The target is a DUF4160 domain-containing protein from Cytophagales.

Target sequence: MSTIFHLFGFRFFYRMFDLSEPCHIHAGSGRKLCKYWIRADGTFVQAFAYYFTKSEIRKIEKALGENMTAIKASYEDDCKRAGIRPNYYQKEG

Starting minibinder sequence: SKKERRVERIYRRIFRVQKRAARIVRKEGFLSPKLQRRTSRIVARLIEKLIRVDPDALAPLPENIGSFPIDMIYYIIDNAEEIDALDDDQ

This is the structural model for those sequences.
Amino acid sequence: MSTIFHLFGFRFFYRMFDLSEPCHIHAGSGRKLCKYWIRADGTFVQAFAYYFTKSEIRKIEKALGENMTAIKASYEDDCKRAGIRPNYYQKEG
Amino acid sequence: SKKERRVERIYRRIFRVQKRAARIVRKEGFLSPKLQRRTSRIVARLIEKLIRVDPDALAPLPENIGSFPIDMIYYIIDNAEEIDALDDDQ
């Protein structure tokens, strides 16, 4: 589990638990957790969101867009250390 | 409001189900296929109830309704101290 940053009271992090899983990012605080799949071009697709308001989701997605370079860089660094190729999400949203 | 309280109660029920599953995984290292299916069904029914009560008051629902909530289970395990503090909120 790698924490990348905190913003709007949420921790943004990902898990390298299963190396076959595409690049993703979570945002979480307390009972609230969401997950977004990340495509190679830096666009993203929501996988799920528990307990967030619409306003909170808008803030999270803004934070994802503004920090996507750092998210991808962290993921790609972890892939390099693990000796694997980056695996980005490829399904249409 | 009355609708907001009902929404909060449903979210609490979903979370309690997920916490129970997380406790079993933490203690035993796994959750049987039967318990995984039961957890998934209960959470899915509660999410569907939430949609009927208030489709607009809270965040979008999981894309994979009915799937076992593995990410939430591990999140609860990894963040147990923070989550246990929330029980004071009722």

All structures and outcomes described here were predicted by computation, and none was measured.

## Candidate 1: Glu63

With glutamate 63 changed to serine, the binder's predicted affinity hardly moved. Neither side chain made a lasting contact with the target from this loop position, so there was apparently little to gain or lose. The starting design remained the template, the design on which further edits were made.

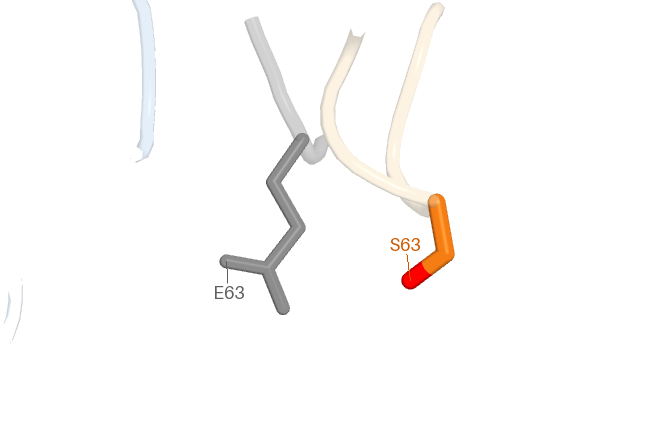
Glutamate 63 to serine, with the old binder laid onto the new pose, the old side chain gray and the new one orange; target residues, blue in close-ups, are too distant to appear. Dashes in these pictures mark polar contacts in a single prediction; the text counts only contacts that most of the models share.

## Candidate 2: Ile83

For isoleucine 83 to alanine, the prediction was weaker binding. Ile83, in helix 3, only grazed the target's Gly30, and the alanine variant could not be placed reliably, so the contacts do not explain the loss. The larger side chain may help support the binder's own fold. Isoleucine stayed.

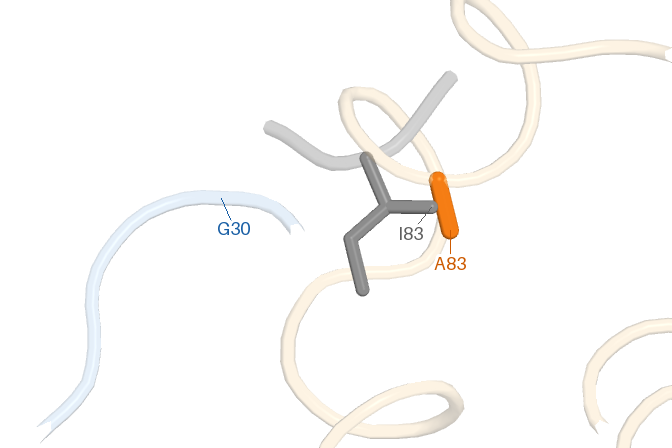
Isoleucine 83 to alanine, beside the target's Gly30.

## Candidate 3: Tyr11

Set against the template, the tyrosine 11 to phenylalanine variant was predicted to bind far better. In helix 1, Tyr11 had packed against the target's Tyr51 and made a backbone hydrogen bond to it. Phenylalanine kept the packing without that bond, and the binder shifted on the target. Its Val7 now met target Tyr51, its Ser67 hydrogen-bonded to target Lys35, and its Phe68 lay against target Phe48, although its Met72 left target Tyr50.

Removing the hydroxyl leaves a less polar ring, which may have allowed a better fit across the whole interface. This candidate became the template.

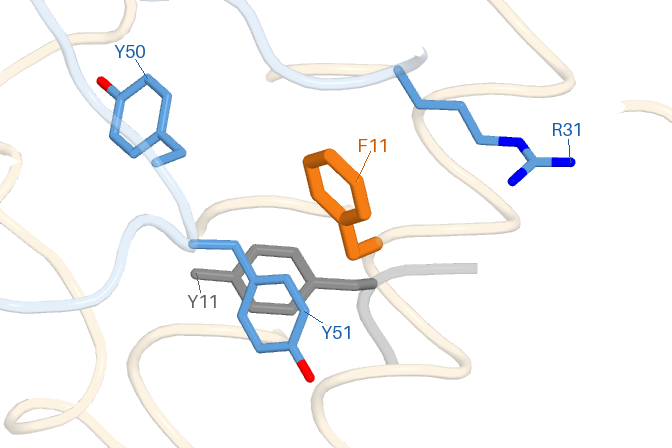
Tyrosine 11 to phenylalanine, with the target's Arg31, Tyr50 and Tyr51.

## Candidate 4: Asp71

Versus the template, the aspartate 71 to serine variant was modelled as much the weaker binder. From helix 3, Asp71 had rested against the target's His26, Lys35 and Phe48 and formed a salt bridge with that lysine. Serine retained only Phe48.

Elsewhere, binder Glu8 and Glu63 gained hydrogen bonds to target Tyr51 and Tyr89, respectively, while binder Val7 and Ser67 lost their contacts with target Tyr51 and Lys35. The aspartate's salt bridge and packing probably outweighed any repulsion from the target's nearby Glu21. The edit was dropped.

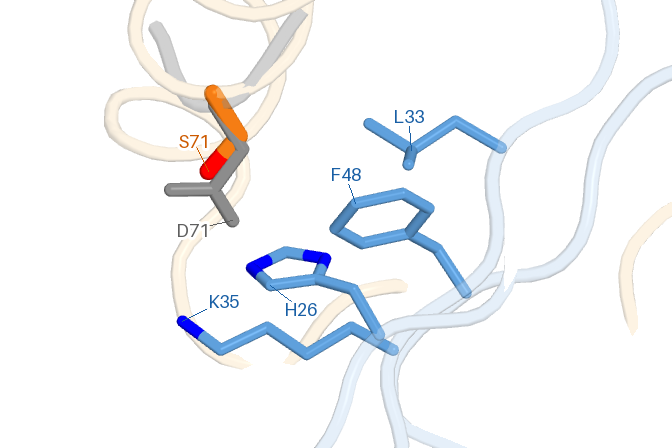
Aspartate 71 to serine, with the target's His26, Lys35 and Phe48.

## Candidate 5: Ser67

The serine 67 to aspartate variant was predicted to bind the target far worse. Ser67, in helix 3, had hydrogen-bonded to the target's Lys35. An aspartate might have paired with that lysine, but it lost the bond and sat close to the target's Glu21, where like charges presumably repelled. Serine was retained.

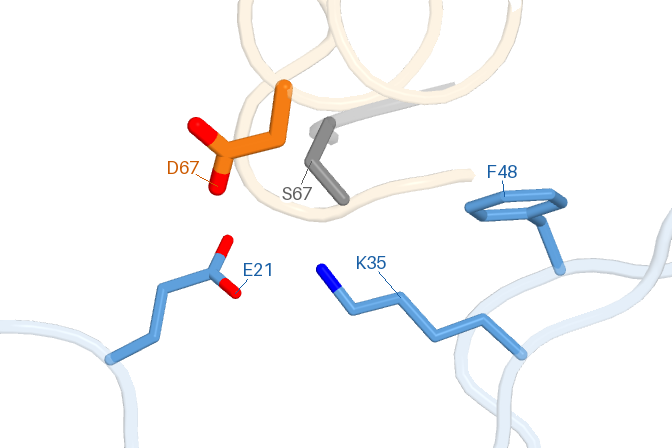
Serine 67 to aspartate, with the target's Glu21, Lys35 and Phe48.

## Candidate 6: Leu58

Changing leucine 58 to methionine made the modelled binder stickier toward the target. Both loop side chains leaned on the target's Tyr50, and the differences lay elsewhere. Binder Glu8 gained a hydrogen bond to target Tyr51, binder Phe11 a backbone hydrogen bond to target Tyr50, and binder Arg12 packing against target Arg31. The binder's Val7 and Ile47 lost touch with target Tyr51 and Tyr50, respectively.

The flexible, unbranched methionine may have let helix 1 settle more favorably. It joined Phe11 in the template.

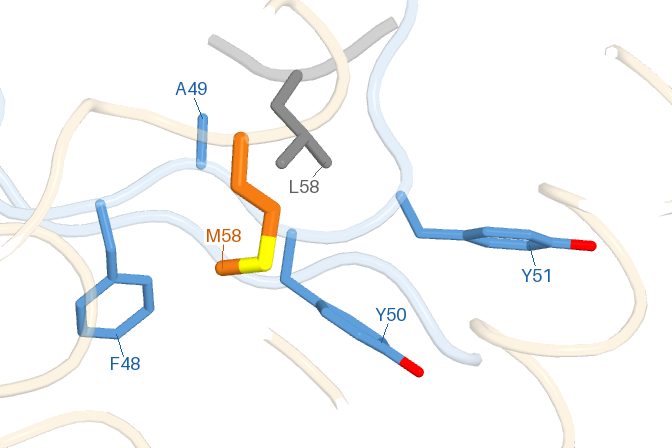
Leucine 58 to methionine, with the target's Phe48, Ala49, Tyr50 and Tyr51.

## Candidate 7: Asp71 again

When aspartate 71 to serine was applied to the new template, predicted affinity fell. Serine again touched only the target's Phe48, giving up the packing against its His26 and Lys35 and the salt bridge. A loss in both backgrounds strengthened the case that these contacts mattered, and aspartate stayed.

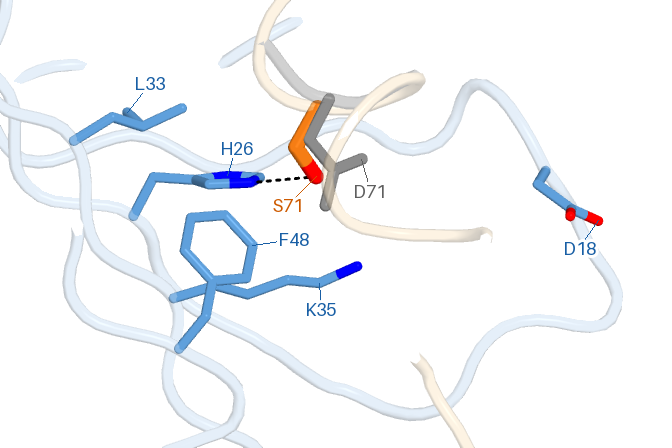
Aspartate 71 to serine, with the target's Asp18, His26, Leu33, Lys35 and Phe48.

## Candidate 8: Met72

For methionine 72 to tyrosine, the computed verdict was far worse binding. Tyrosine preserved this helix 3 position's packing against the target's Leu33 and Tyr50 and added a hydrogen bond to the backbone of its Arg31, but the binder moved.

Binder Glu8 traded its hydrogen bond and packing with target Tyr51 for a salt bridge with target Arg31, and binder Phe11 lost its backbone bond to target Tyr50. New contacts from binder Ile14 and Phe15 to target Tyr51 did not compensate. The rigid ring probably forced a poorer overall fit, and the edit was discarded.

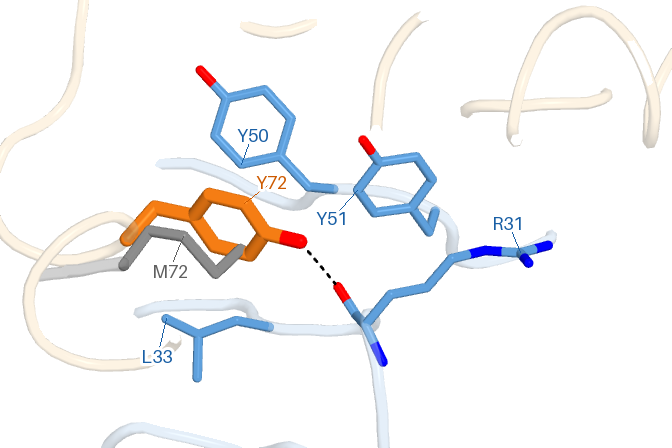
Methionine 72 to tyrosine, with the target's Arg31, Leu33, Tyr50 and Tyr51.

## Candidate 9: Arg12

Compared with the template, the arginine 12 to lysine variant showed inferior predicted binding. Arg12, in helix 1, had lain against the target's Arg31 despite their like charges, as the flat ends of arginines sometimes do. Lysine kept the charge but held no stable contact, suggesting that the packing was useful. The template was unchanged.

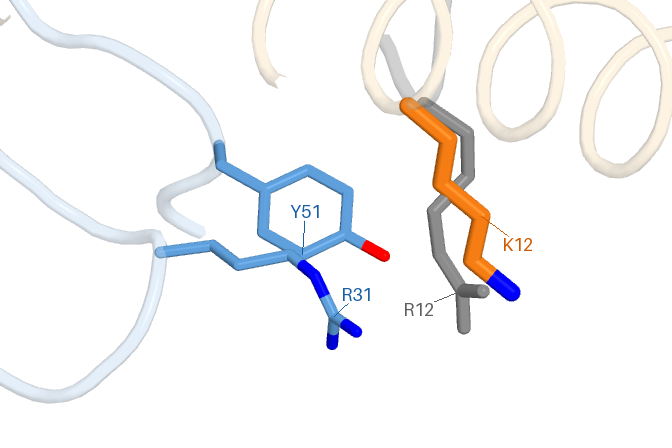
Arginine 12 to lysine, with the target's Arg31 and Tyr51.

## Candidate 10: Tyr75

Versus the template, the tyrosine 75 to leucine variant was expected to be a far weaker binder. Tyr75, in helix 3, had packed against the target's Phe13, Gly28, Gly30 and Leu33 and hydrogen-bonded to its backbone at Ser29 and Gly30. Leucine reached only Phe13 and Leu33. Binder Arg12 and Asp78 also lost their packing with target Arg31 and Met1, respectively.

Glycines leave the backbone accessible, which likely suits a flat ring tipped with a hydroxyl, and leucine offers neither feature. Tyrosine stayed.

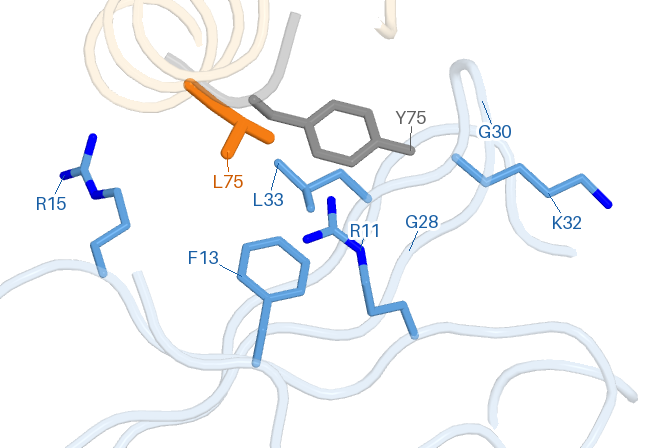
Tyrosine 75 to leucine, with target residues including Phe13, Gly28, Gly30 and Leu33.

## Candidate 11: Glu8

The glutamate 8 to lysine variant bound the target worse in the prediction. Lysine still lay against the target's Tyr51 from helix 1, but the hydrogen bond to that residue was gone. A carboxylate can accept a bond from a tyrosine hydroxyl, whereas charged lysine cannot, which plausibly explains the loss. The edit was not kept.

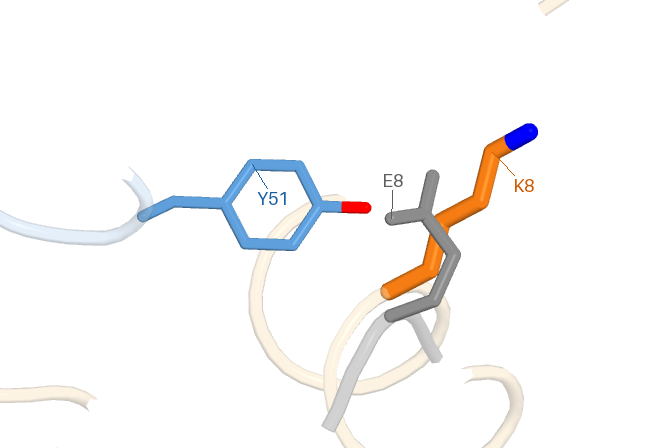
Glutamate 8 to lysine, beside the target's Tyr51.

## Candidate 12: Phe15

Changing phenylalanine 15 to tyrosine left the modelled binder far less sticky. Both rings, in helix 1, packed against the target's Arg31, and the backbone hydrogen bond to its Tyr50 survived. Binder Glu82 and Ile83 gained packing against target Gly30, while binder Arg12 slipped off target Arg31.

These modest changes do not readily explain so large a loss, though the added hydroxyl may have been poorly accommodated. Phenylalanine was retained.

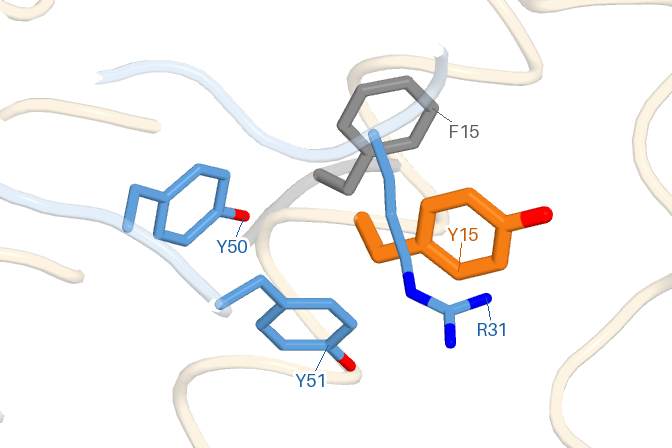
Phenylalanine 15 to tyrosine, with the target's Arg31, Tyr50 and Tyr51.

## Candidate 13: Arg12 again

With arginine 12 changed to isoleucine, predicted affinity stayed about level. Isoleucine maintained the packing against the target's Arg31 and removed the like-charge pairing, to no net benefit. Taken with the lysine result, this suggested that contact mattered more here than charge. The template kept arginine.

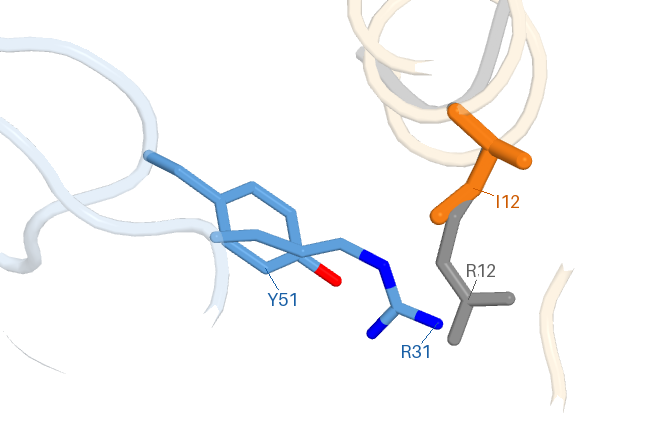
Arginine 12 to isoleucine, with the target's Arg31 and Tyr51.

## Candidate 14: Charge reversal at Arg12

For arginine 12 to glutamate, the prediction was worse binding. Although opposite in charge to the target's Arg31, glutamate formed no salt bridge or other persistent contact. Both replacements that lost the packing had now fared worse, whatever their charge, while the one that preserved it had held level. Arginine stayed.

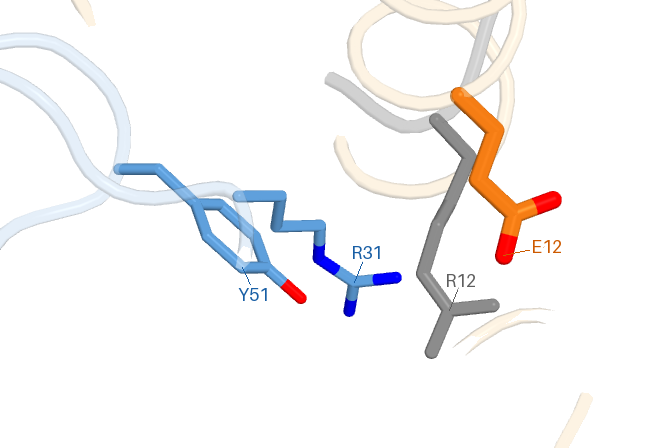
Arginine 12 to glutamate, with the target's Arg31 and Tyr51.

## Candidate 15: Tyr74

Set against the template, the tyrosine 74 to glutamate variant had far poorer computed binding. Tyr74, in helix 3, had rested on the target's Arg15. Glutamate kept that contact and added a salt bridge, but came close to the target's Asp18.

Binder Asp56 gained a salt bridge with target Lys54, while the binder lost Phe11's backbone bond, Arg12's packing and Ser67's hydrogen bond. Repulsion, the missing ring and these distant losses may together have outweighed the new charge pairs. The edit was dropped.

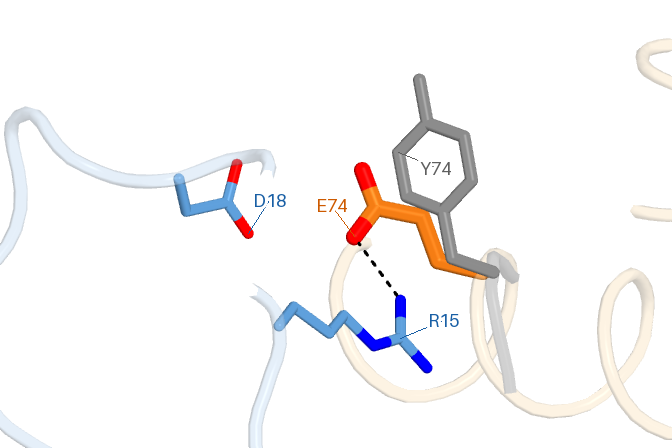
Tyrosine 74 to glutamate, with the target's Arg15 and Asp18.

## Candidate 16: Ile83 again

Versus the template, the isoleucine 83 to valine variant was predicted to be about as good a binder. Each residue just brushed the target's Gly30. Since alanine had fared worse on the starting design, some branched hydrophobic bulk may be useful here, perhaps within the binder itself. Isoleucine remained.

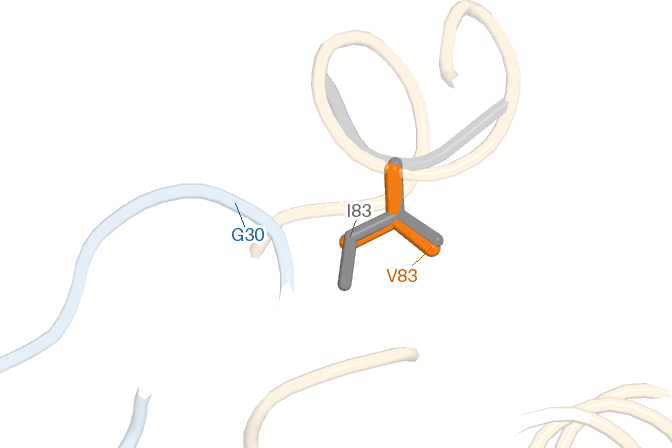
Isoleucine 83 to valine, beside the target's Gly30.

## Candidate 17: Asp87

The aspartate 87 to serine variant was computed to bind the target worse. Asp87, in the loop after helix 3, had made only glancing contact with the target's Arg31, and serine had no consistent partner. Binder Met58 gained packing against target Phe48, but binder Arg12 lost its packing against target Arg31. The aspartate may have helped offset the positive charge of those arginines. The edit was not kept.

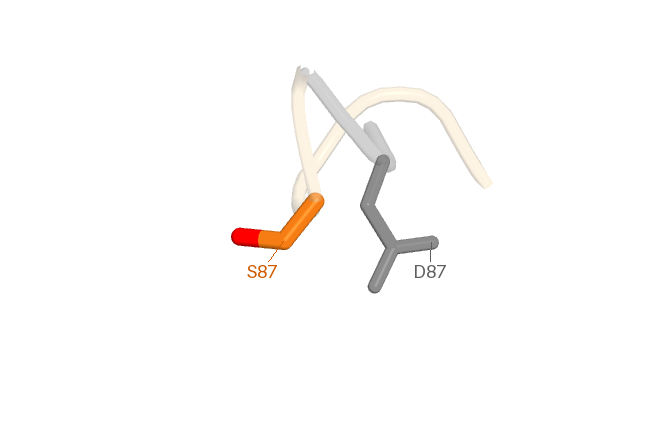
Aspartate 87 to serine, with no target residue near enough to be drawn.

## The best design and what the target favors

The best design carried two edits, tyrosine 11 to phenylalanine and leucine 58 to methionine. It was predicted to bind far better than the start, with a confidently modelled interface.

Final sequence: SKKERRVERIFRRIFRVQKRAARIVRKEGFLSPKLQRRTSRIVARLIEKLIRVDPDAMAPLPENIGSFPIDMIYYIIDNAEEIDALDDDQ

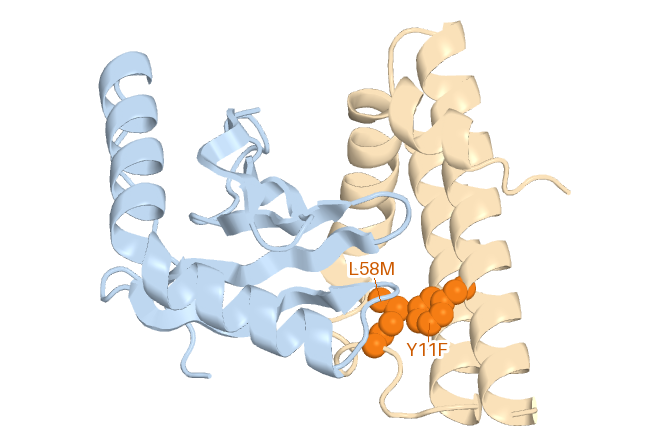
The final complex, with the target pale blue, the binder pale orange and the side chains that differ from the start as orange spheres.

In the binder's helix 3, the predictions favor aspartate at 71 and a neutral hydrogen-bonding serine at 67, both engaging target Lys35. They also favor flexible methionine at 72, tyrosine at 74 against target Arg15, and tyrosine at 75 to reach the target backbone at Ser29 and Gly30. Binder Phe68, Asp78, Asn79, Glu82 and Leu86 also contact the target but were never varied.

Around the target's Arg31, Tyr50 and Tyr51, the favored binder has phenylalanine at 11 and 15, methionine at 58 and a hydrogen-bonding glutamate at 8. At 12 it has a side chain that keeps the packing, either arginine or isoleucine. At the edge, binder position 83 accepts isoleucine or valine, and 87 prefers aspartate to serine.

The predictions argue against tyrosine at binder positions 11, 15 and 72, lysine at 8, lysine or glutamate at 12, serine at 71, leucine at 75 and alanine at 83. They also disfavor new acidic side chains at 67 and 74, where an inviting positive charge on the target has a negative one close by.